Q: What is the target, and where does the binder sit?

A: It is a YgiT-type zinc finger domain-containing protein from Mycoplasmatota. A 91-residue minibinder covers a largely acidic site with hydrophobic patches, spread over helices, strands and loops. All structures and binding outcomes here are computed predictions, not measurements.

Q: The target sequence is: MPKYFNTIKLKISDEEKKLRLEDYRYALENGYYFGPPVDIDDFMNKDIFDEFVRFKCLNCGTEHDEEYDILLEIWDESISDYPKIYCENCGKESSVPLDVYHKQTLKVFR

The starting binder, our first working design, is: MKVRVPADSLEEIVRFARRHLPLIADEVAEAVREFESRGASRYSARFTDSEGNRWRVSLYRLPPGKPPVIANIKRESGSSPGLSAVRIVLR

Predicted starting complex, target first:
């Protein structure tokens, strides 16, 4: 997928890999898994990264990280130039990607 | 990888939680009620379960042409056995 915004990559630990494999096995046993089959040795031996986009609330200034793949699901490019989402600190739908925050605040001060 | 689960209604999200995430089923049900009653495009809540695990539940309404709702449930800290994360996708 092309990158729309700067992302933060966090390497997942071996402990987190084990938890994900337990979730995978639980889902297989209960008939809920719908992804490709996982090669367990390959999964445990590869570096795997979670990707996040940093957001900042235009109303209260709180920063938070959101999962990049969720943003790709919820963002409708035909309606808006960037995702604007709920801020858990102040309750307003005014949190924007950090790159957008800086661009918009520079416009205000010019 | 994240476990993805299909659902046909918001009620099925709550039933899934009662069956597979019993420590947080009441909190998931409350989050679904708040999401539904507010009509919001997004709702999220963080809470601690009775064993000290910390969780985040997020619900999203998606644009037309996509699944109507995604529920993202994740344990942010703690080590109780069972599912630690799941994404439930309404069809």
């Amino acid at each position: 997928m092309p990158k729309y915004f700067n992302t933060i990559k966090l390497k997942i630990s071996d402990e987190e890999k084990k938890l994900r494999l337990e979730d995978y096995r639980y889902a297989l046993e209960n008939g809920y898994y719908f992804g490709p089959p996982v090669d367990i040795d390959d999964f445990m031996n590869k570096d795997i990264f979670d990707e996040f986009v940093r957001f900042k609330c235009l109303n209260c200034g709180t920063e938070h990280d959101e999962e990049y793949d969720i943003l790709l699901e919820i963002w409708d490019e035909s309606i808006s130039d960037y995702p604007k989402i709920y801020c858990e600190n102040c309750g307003k739908e005014s949190s924007v990607p950090l790159d957008v925050y800086h661009k918009q605040t520079l416009k205000v001060f010019r | 990888m994240k476990v993805r689960v299909p659902a046909d209604s918001l009620e099925e999200i709550v039933r899934f939680a009662r069956r597979h995430l019993p420590l947080i089923a009441d909190e998931v049900a409350e989050a679904v009620r708040e999401f539904e009653s507010r009509g919001a495009s997004r709702y999220s809540a963080r809470f601690t379960d009775s064993e000290g695990n910390r969780w985040r539940v997020s619900l999203y309404r998606l644009p037309p042409g996509k699944p109507p709702v995604i529920a993202n449930i994740k344990r942010e800290s703690g080590s109780s056995p069972g599912l630690s994360a799941v994404r439930i996708v309404l069809r």

Binder M1 rests against target R20, Y24, V38 and F43, and binder P6 against target F34. True or false: the replacements M1E and P6N make a weaker binder.

A: False; predicted binding barely shifts, so the working design stays. E1 finds no stable partner and N6 only grazes target F34, suggesting the original contacts are dispensable.

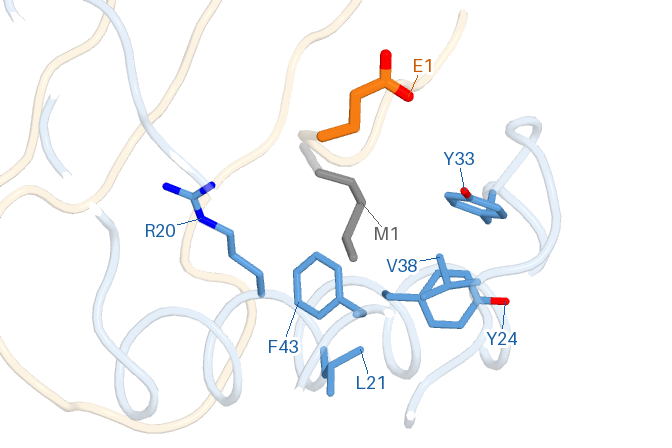
M1E near target R20, Y24, V38 and F43, with the old side chain gray, the new one orange and target residues blue. Throughout, dashed lines are the polar contacts of just the one model drawn; the text counts only contacts that most of the models share.

Q: Binder I70 touches target E73, and binder S84 hydrogen-bonds to target D23. Does I70N with S84H reduce binding?

A: Yes, it is predicted to. The binder shifts, H84 loses hold of target D23, and N70 hardly reaches target E73. Either loss could be responsible.

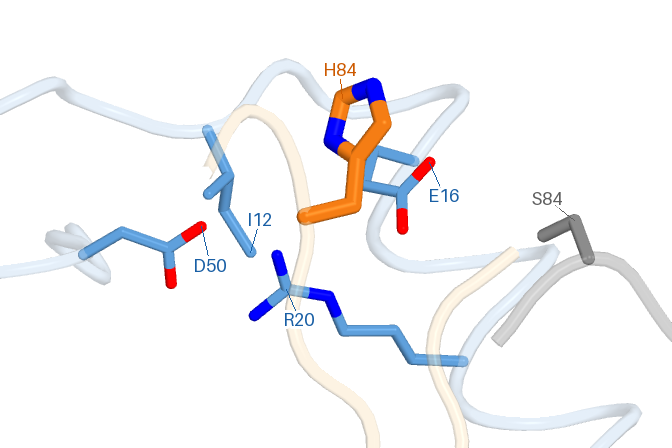
S84H, with the old binder laid onto the new pose, near target I12, E16, R20 and D50.

Q: Binder R42 and R56 both form salt bridges with target E66. R42 also touches target I85 and Y86, while R56 pairs with target E88. Would you expect R42F with R56N to help engagement?

A: No, modelled engagement seems unaffected. F42 lies against target Y86 and N56 has no lasting contact. A new bridge from binder R87 to target E73 may offset the losses.

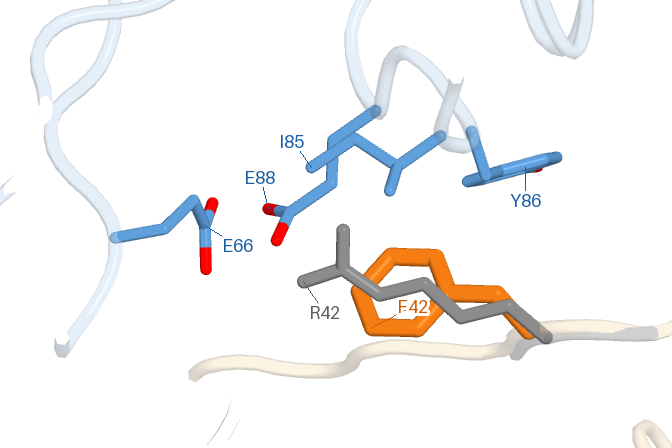
R42F among target E66, I85, Y86 and E88.

Q: Take those same salt-bridging arginines. True or false: R42I with R56Y would boost affinity.

A: False; computed affinity stays level. I42 nestles against target I74, I85 and Y86, and Y56 hydrogen-bonds to target E66, perhaps an even trade for the charge pairs.

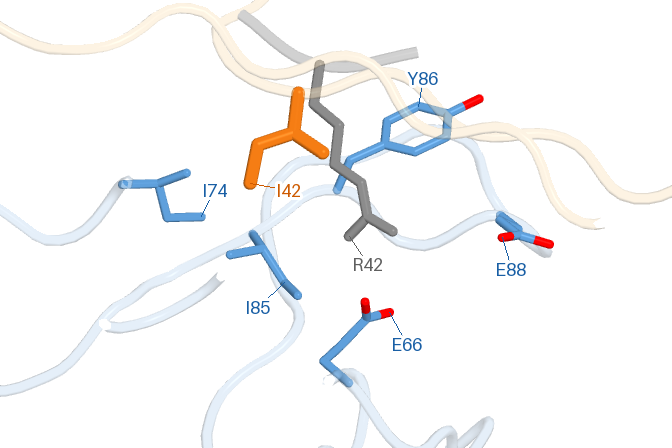
R42I among target E66, I74, I85 and Y86.

Q: Binder S44 hydrogen-bonds to target E88, which binder R56 also holds. Should I worry about S44F with R56K?

A: No, this variant is predicted to leave binding alone. F44 touches target E88 without a hydrogen bond, while K56 keeps only the bridge to that glutamate, which may suffice. The start remains the working design.

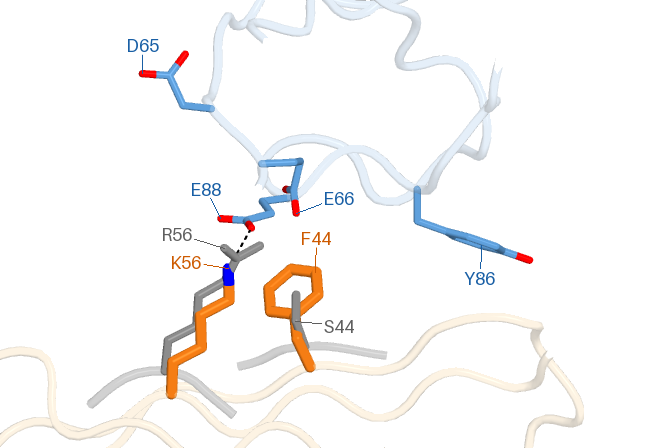
R56K and S44F beside target D65, E66, Y86 and E88.

Q: Binder S84 bonds to target D23, while binder R87 pairs with target E67 and D69 and touches target I70. True or false: S84K with R87M weakens binding.

A: False, it is predicted to strengthen, and this becomes the working design. K84 keeps the backbone bond, touches target L19 and forms salt bridges with target E22 and D23. M87 retains just the packing against target I70. Either the new charge pairs or a nonpolar neighbor for that isoleucine could explain the gain.

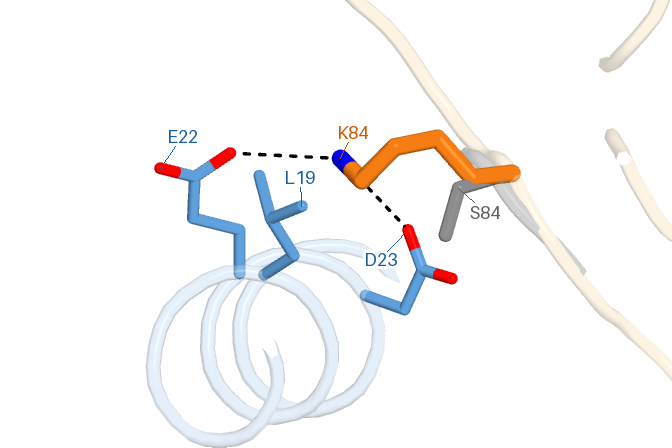
S84K beside target L19, E22 and D23.

Q: Binder R46 pairs with target E88, and binder K84 now with target E22 and D23. Does R46Y with K84F reduce binding?

A: Yes, predicted binding drops. Y46 loses steady contact, and F84 lies across target E16, L19, R20 and D23. Aromatic packing apparently cannot make up for the missing salt bridges.

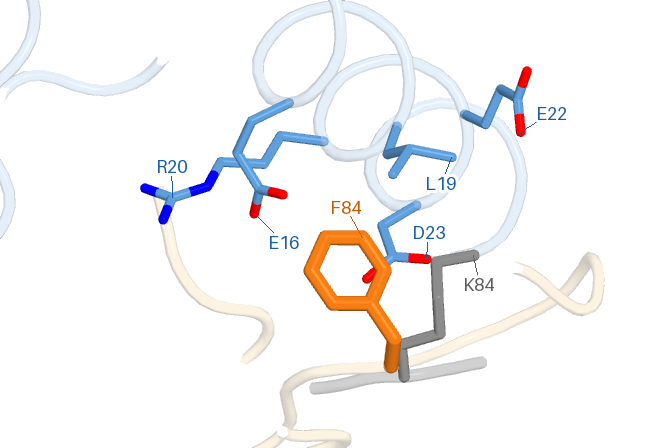
K84F beside target E16, L19, R20, E22 and D23.

Q: Binder Y60 covers target I70 and I74, and binder M87 also meets target I70. Would you expect Y60L with M87L to help?

A: No, it is expected to hinder engagement. L87 still meets target I70, but L60 reaches only target I74. Leucine may be too small to span the patch as tyrosine does, though neither replacement is tested alone.

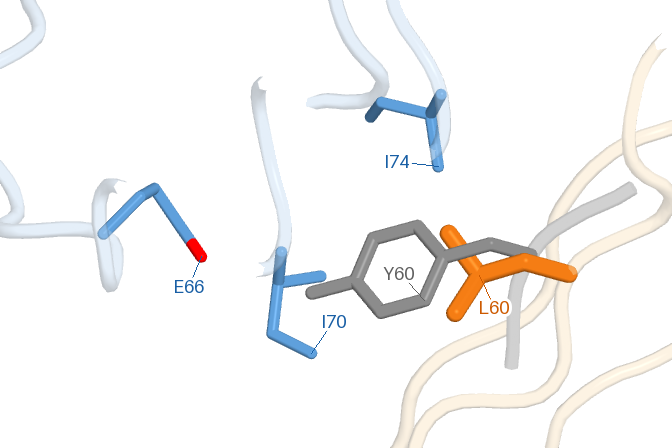
Y60L beside target E66, I70 and I74.

Q: Binder K2 pairs with target E67 and D69, and binder S44 bonds to target E88. True or false: K2N with S44V would boost affinity.

A: False; computed affinity goes down. N2 offers only a hydrogen bond to target D69, and V44 touches target E88 without one. Poorer polar pairing with these acids is a plausible cause.

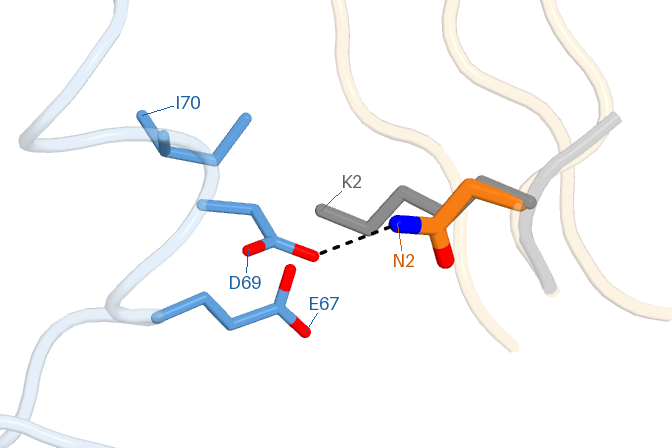
K2N beside target E67, D69 and I70.

Q: Binder R38 skims target Y86 and G91, and binder L83 rests on target D23 and Y26. Should I worry about R38E with L83F?

A: Yes, binding is predicted to worsen. E38 has no stable contact, and F83 additionally reaches target A27, but binder V3 and K84 lose some packing. The ring may crowd its neighbors, or the added negative charge may suit this acidic target poorly.

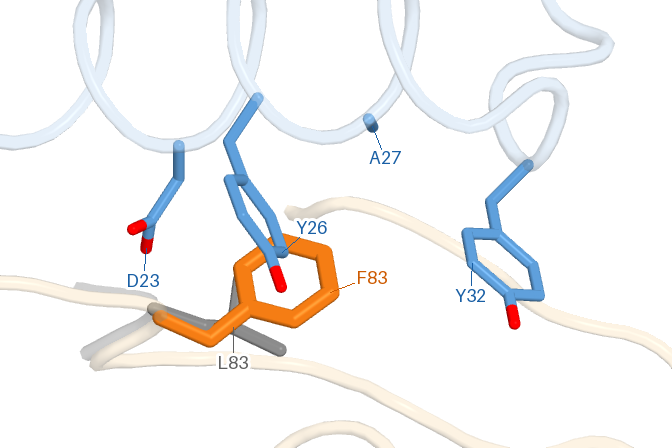
L83F beside target D23, Y26, A27 and Y32.

Q: Binder V3 sits against target D23, A27 and Y32, and binder P6 against target F34. True or false: V3R with P6I makes a weaker binder.

A: True, it is predicted to be far weaker. Yet R3 forms a salt bridge with target D23 and touches target A27 and Y33, and I6 still meets target F34. Fitting a long, charged side chain into valine's space may be costly, and binder K84 also loses its bridge to target E22.

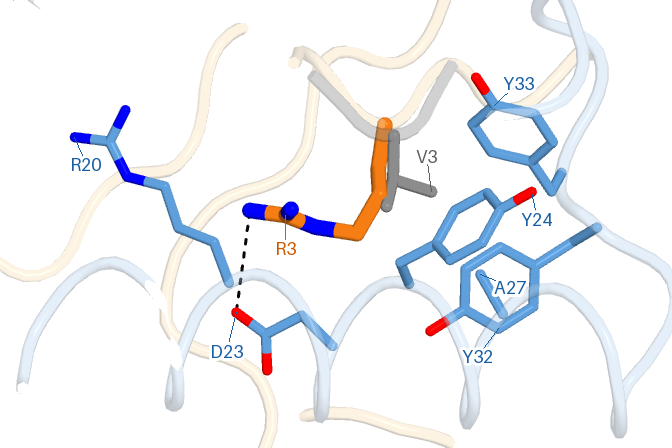
V3R among target D23, A27, Y32 and Y33.

Q: Binder R38 only brushes the target, while binder K84 pairs with target E22 and D23. Does R38E with K84F reduce binding?

A: Yes, modelled binding falls. E38 holds nothing steadily, and F84 again trades salt bridges for packing, which may contribute. Both replacements recur in poorer variants, but never alone.

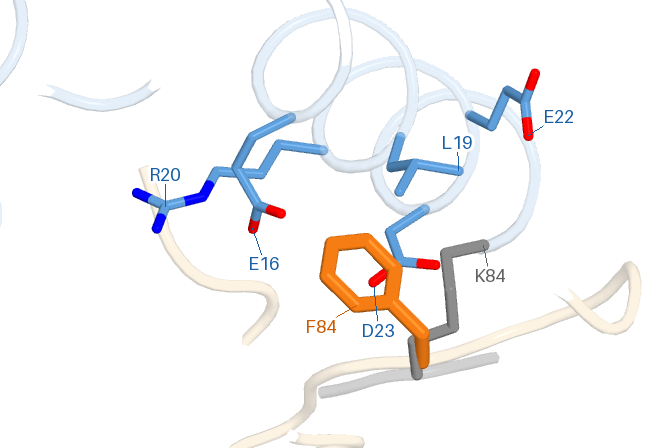
K84F near target E16, L19, R20, E22 and D23.

Q: In this working design, binder R42 bonds to the backbone of target I74 and K84 and pairs with target E93. Binder S44 still bonds to target E88. Would you expect R42F with S44V to help?

A: No, the prediction is poorer engagement. F42 lies against target I85 and Y86, and V44 against target Y86 and E88. Neither side chain can hydrogen-bond, and giving that up at both positions may be too much.

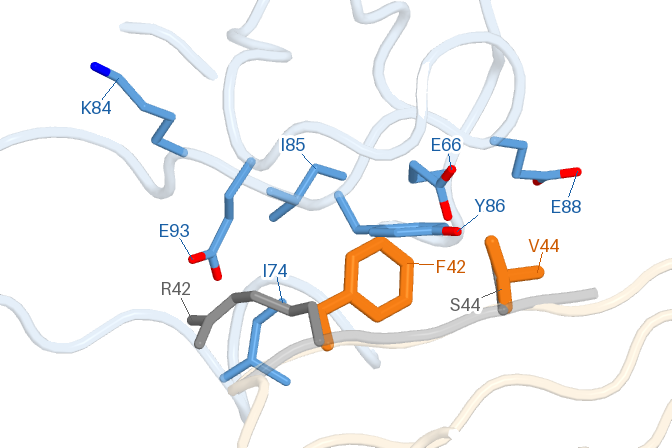
R42F and S44V near target K84, I85, Y86, E88 and E93.

Q: Binder R42 has those backbone bonds, while binder I70 now only grazes target I70 and E73. True or false: R42E with I70L would boost affinity.

A: True, predicted affinity goes up, and both enter the working design. E42 touches target Y86 and hydrogen-bonds to its backbone, while L70 settles against target E73. Leucine's shape may fit better, and position 42 apparently needs no positive charge.

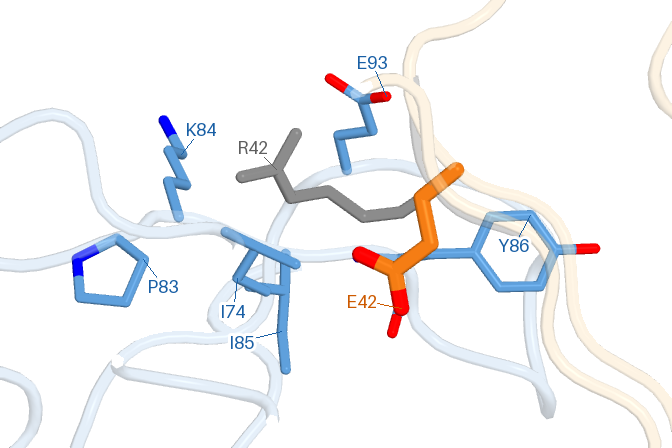
R42E near target I74, K84, I85, Y86 and E93.

Q: Binder P63 rests on target I74 and D76, and binder L70 on target E73. Should I worry about P63A with L70I?

A: Yes, binding is predicted to suffer. Binder I70 touches target E73 and I74, but A63 loses contact and binder K66 lets go of the backbone of target L72 and E73. Proline may hold that loop in place, though undoing the leucine could also matter.

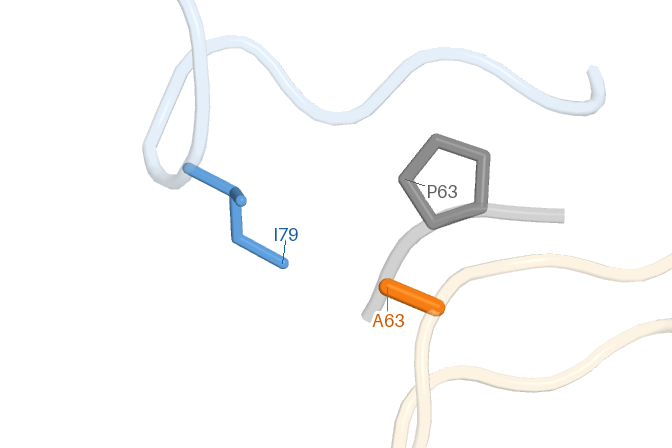
P63A near target I79, with the old binder laid onto the new pose.

Q: Binder L70 meets target E73, and binder K84 pairs with target E22 and D23. True or false: L70R with K84I weakens binding.

A: True, and the predicted loss is large. R70 gains bridges to target D69 and E73, while I84 keeps its packing and backbone bond but has no charge to pair. The contacts don't readily explain so steep a fall.

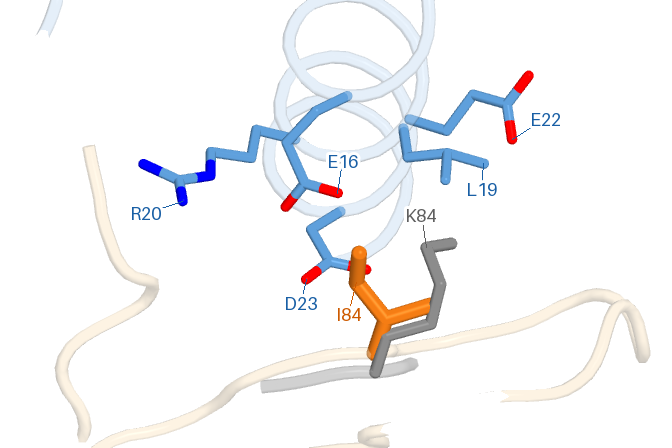
K84I beside target L19, E22 and D23.

Q: Binder R56 pairs with target E66 and E88, and binder K84 with target E22 and D23. Does R56K with K84R reduce binding?

A: No, computed binding holds, and the working design is unchanged. K56 keeps the bridge to target E88. R84 pairs with target E16 instead, but approaches the positive target R20. Gains and losses may cancel.

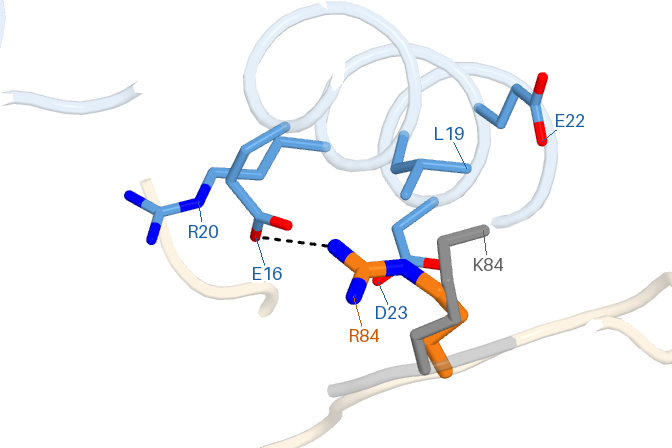
K84R beside target E16, L19, R20 and D23.

Q: Binder H20 hydrogen-bonds to target Y26 and touches target N30 and Y32. Binder K66 bonds to the backbone of target L72 and E73. Would you expect H20I with K66V to help?

A: No, it is expected to hinder binding. I20 keeps only target Y32, and V66 makes no lasting contact. The missing hydrogen bonds probably contribute.

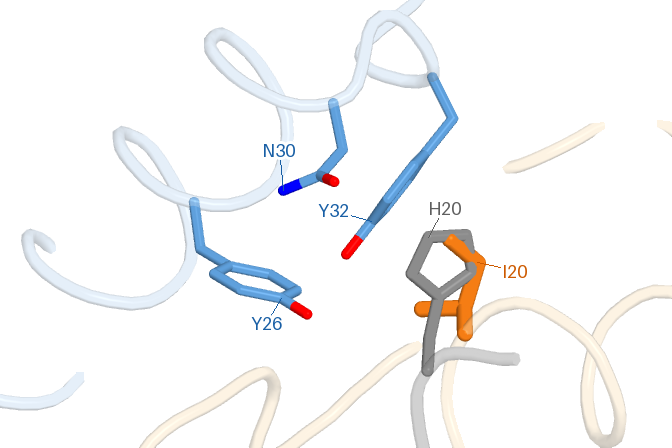
H20I beside target Y26, N30 and Y32.

Q: Binder E42 bonds to the backbone of target Y86, and binder K84 pairs with target E22 and D23. True or false: E42Q with K84S would boost affinity.

A: True, predicted affinity rises, and this becomes the working design. Q42 bonds to the backbone of both target K84 and Y86, plausibly because an amide both donates and accepts hydrogen bonds. It also avoids a negative charge near target E93. S84 hydrogen-bonds to target D23, so lysine's bridges appear optional.

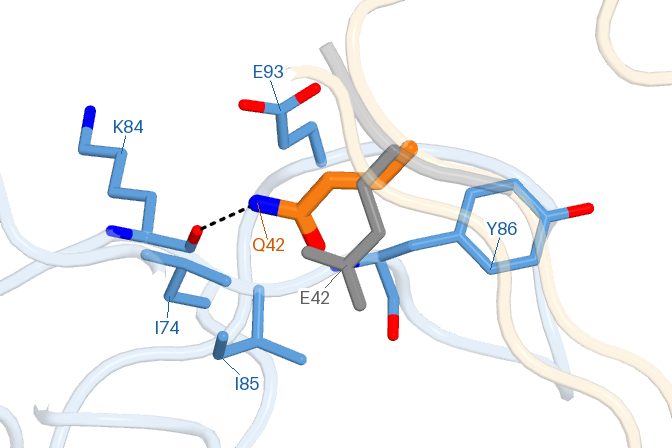
E42Q near target K84, I85, Y86 and E93.

Q: Which variant ranks highest overall?

A: That one, with a confidently modelled interface and far better predicted binding than the start. It carries R42Q, I70L and R87M, and its sequence is: MKVRVPADSLEEIVRFARRHLPLIADEVAEAVREFESRGASQYSARFTDSEGNRWRVSLYRLPPGKPPVLANIKRESGSSPGLSAVMIVLR

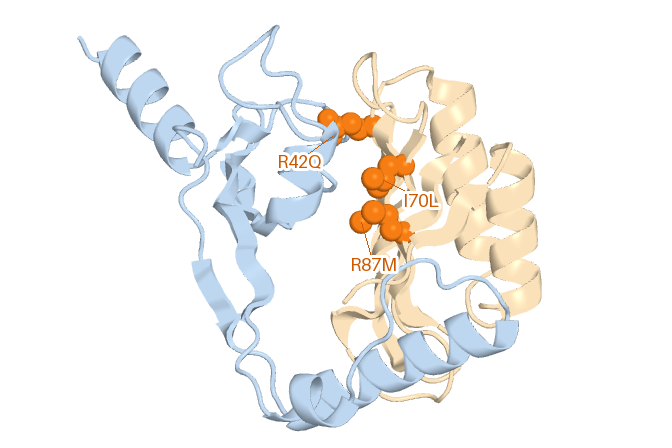
The final complex, with the target pale blue, the binder pale orange and the side chains of R42Q, I70L and R87M as orange spheres.

Q: What does this target want from a binder?

A: Replacements come in pairs, so individual preferences are inferences. The predictions favor glutamine at binder position 42 to bond with the target's backbone, leucine at 70 against target E73, and binder Y60 and M87 over target I70. At binder position 84, they favor serine, lysine or arginine, with the backbone bond to target D23 intact.

They also favor keeping the binder's compact V3, its loop proline P63, and the polar contacts of K2, H20, R46 and K66. Binder positions 1 and 56 look tolerant.

Variants with arginine at binder position 3 or 70 fare worst, and those with histidine, phenylalanine or isoleucine at 84, valine at 44 or glutamate at 38 also lose ground. Acidic as this site is, the predictions favor close fit and well-placed hydrogen bonds over simply adding positive charge.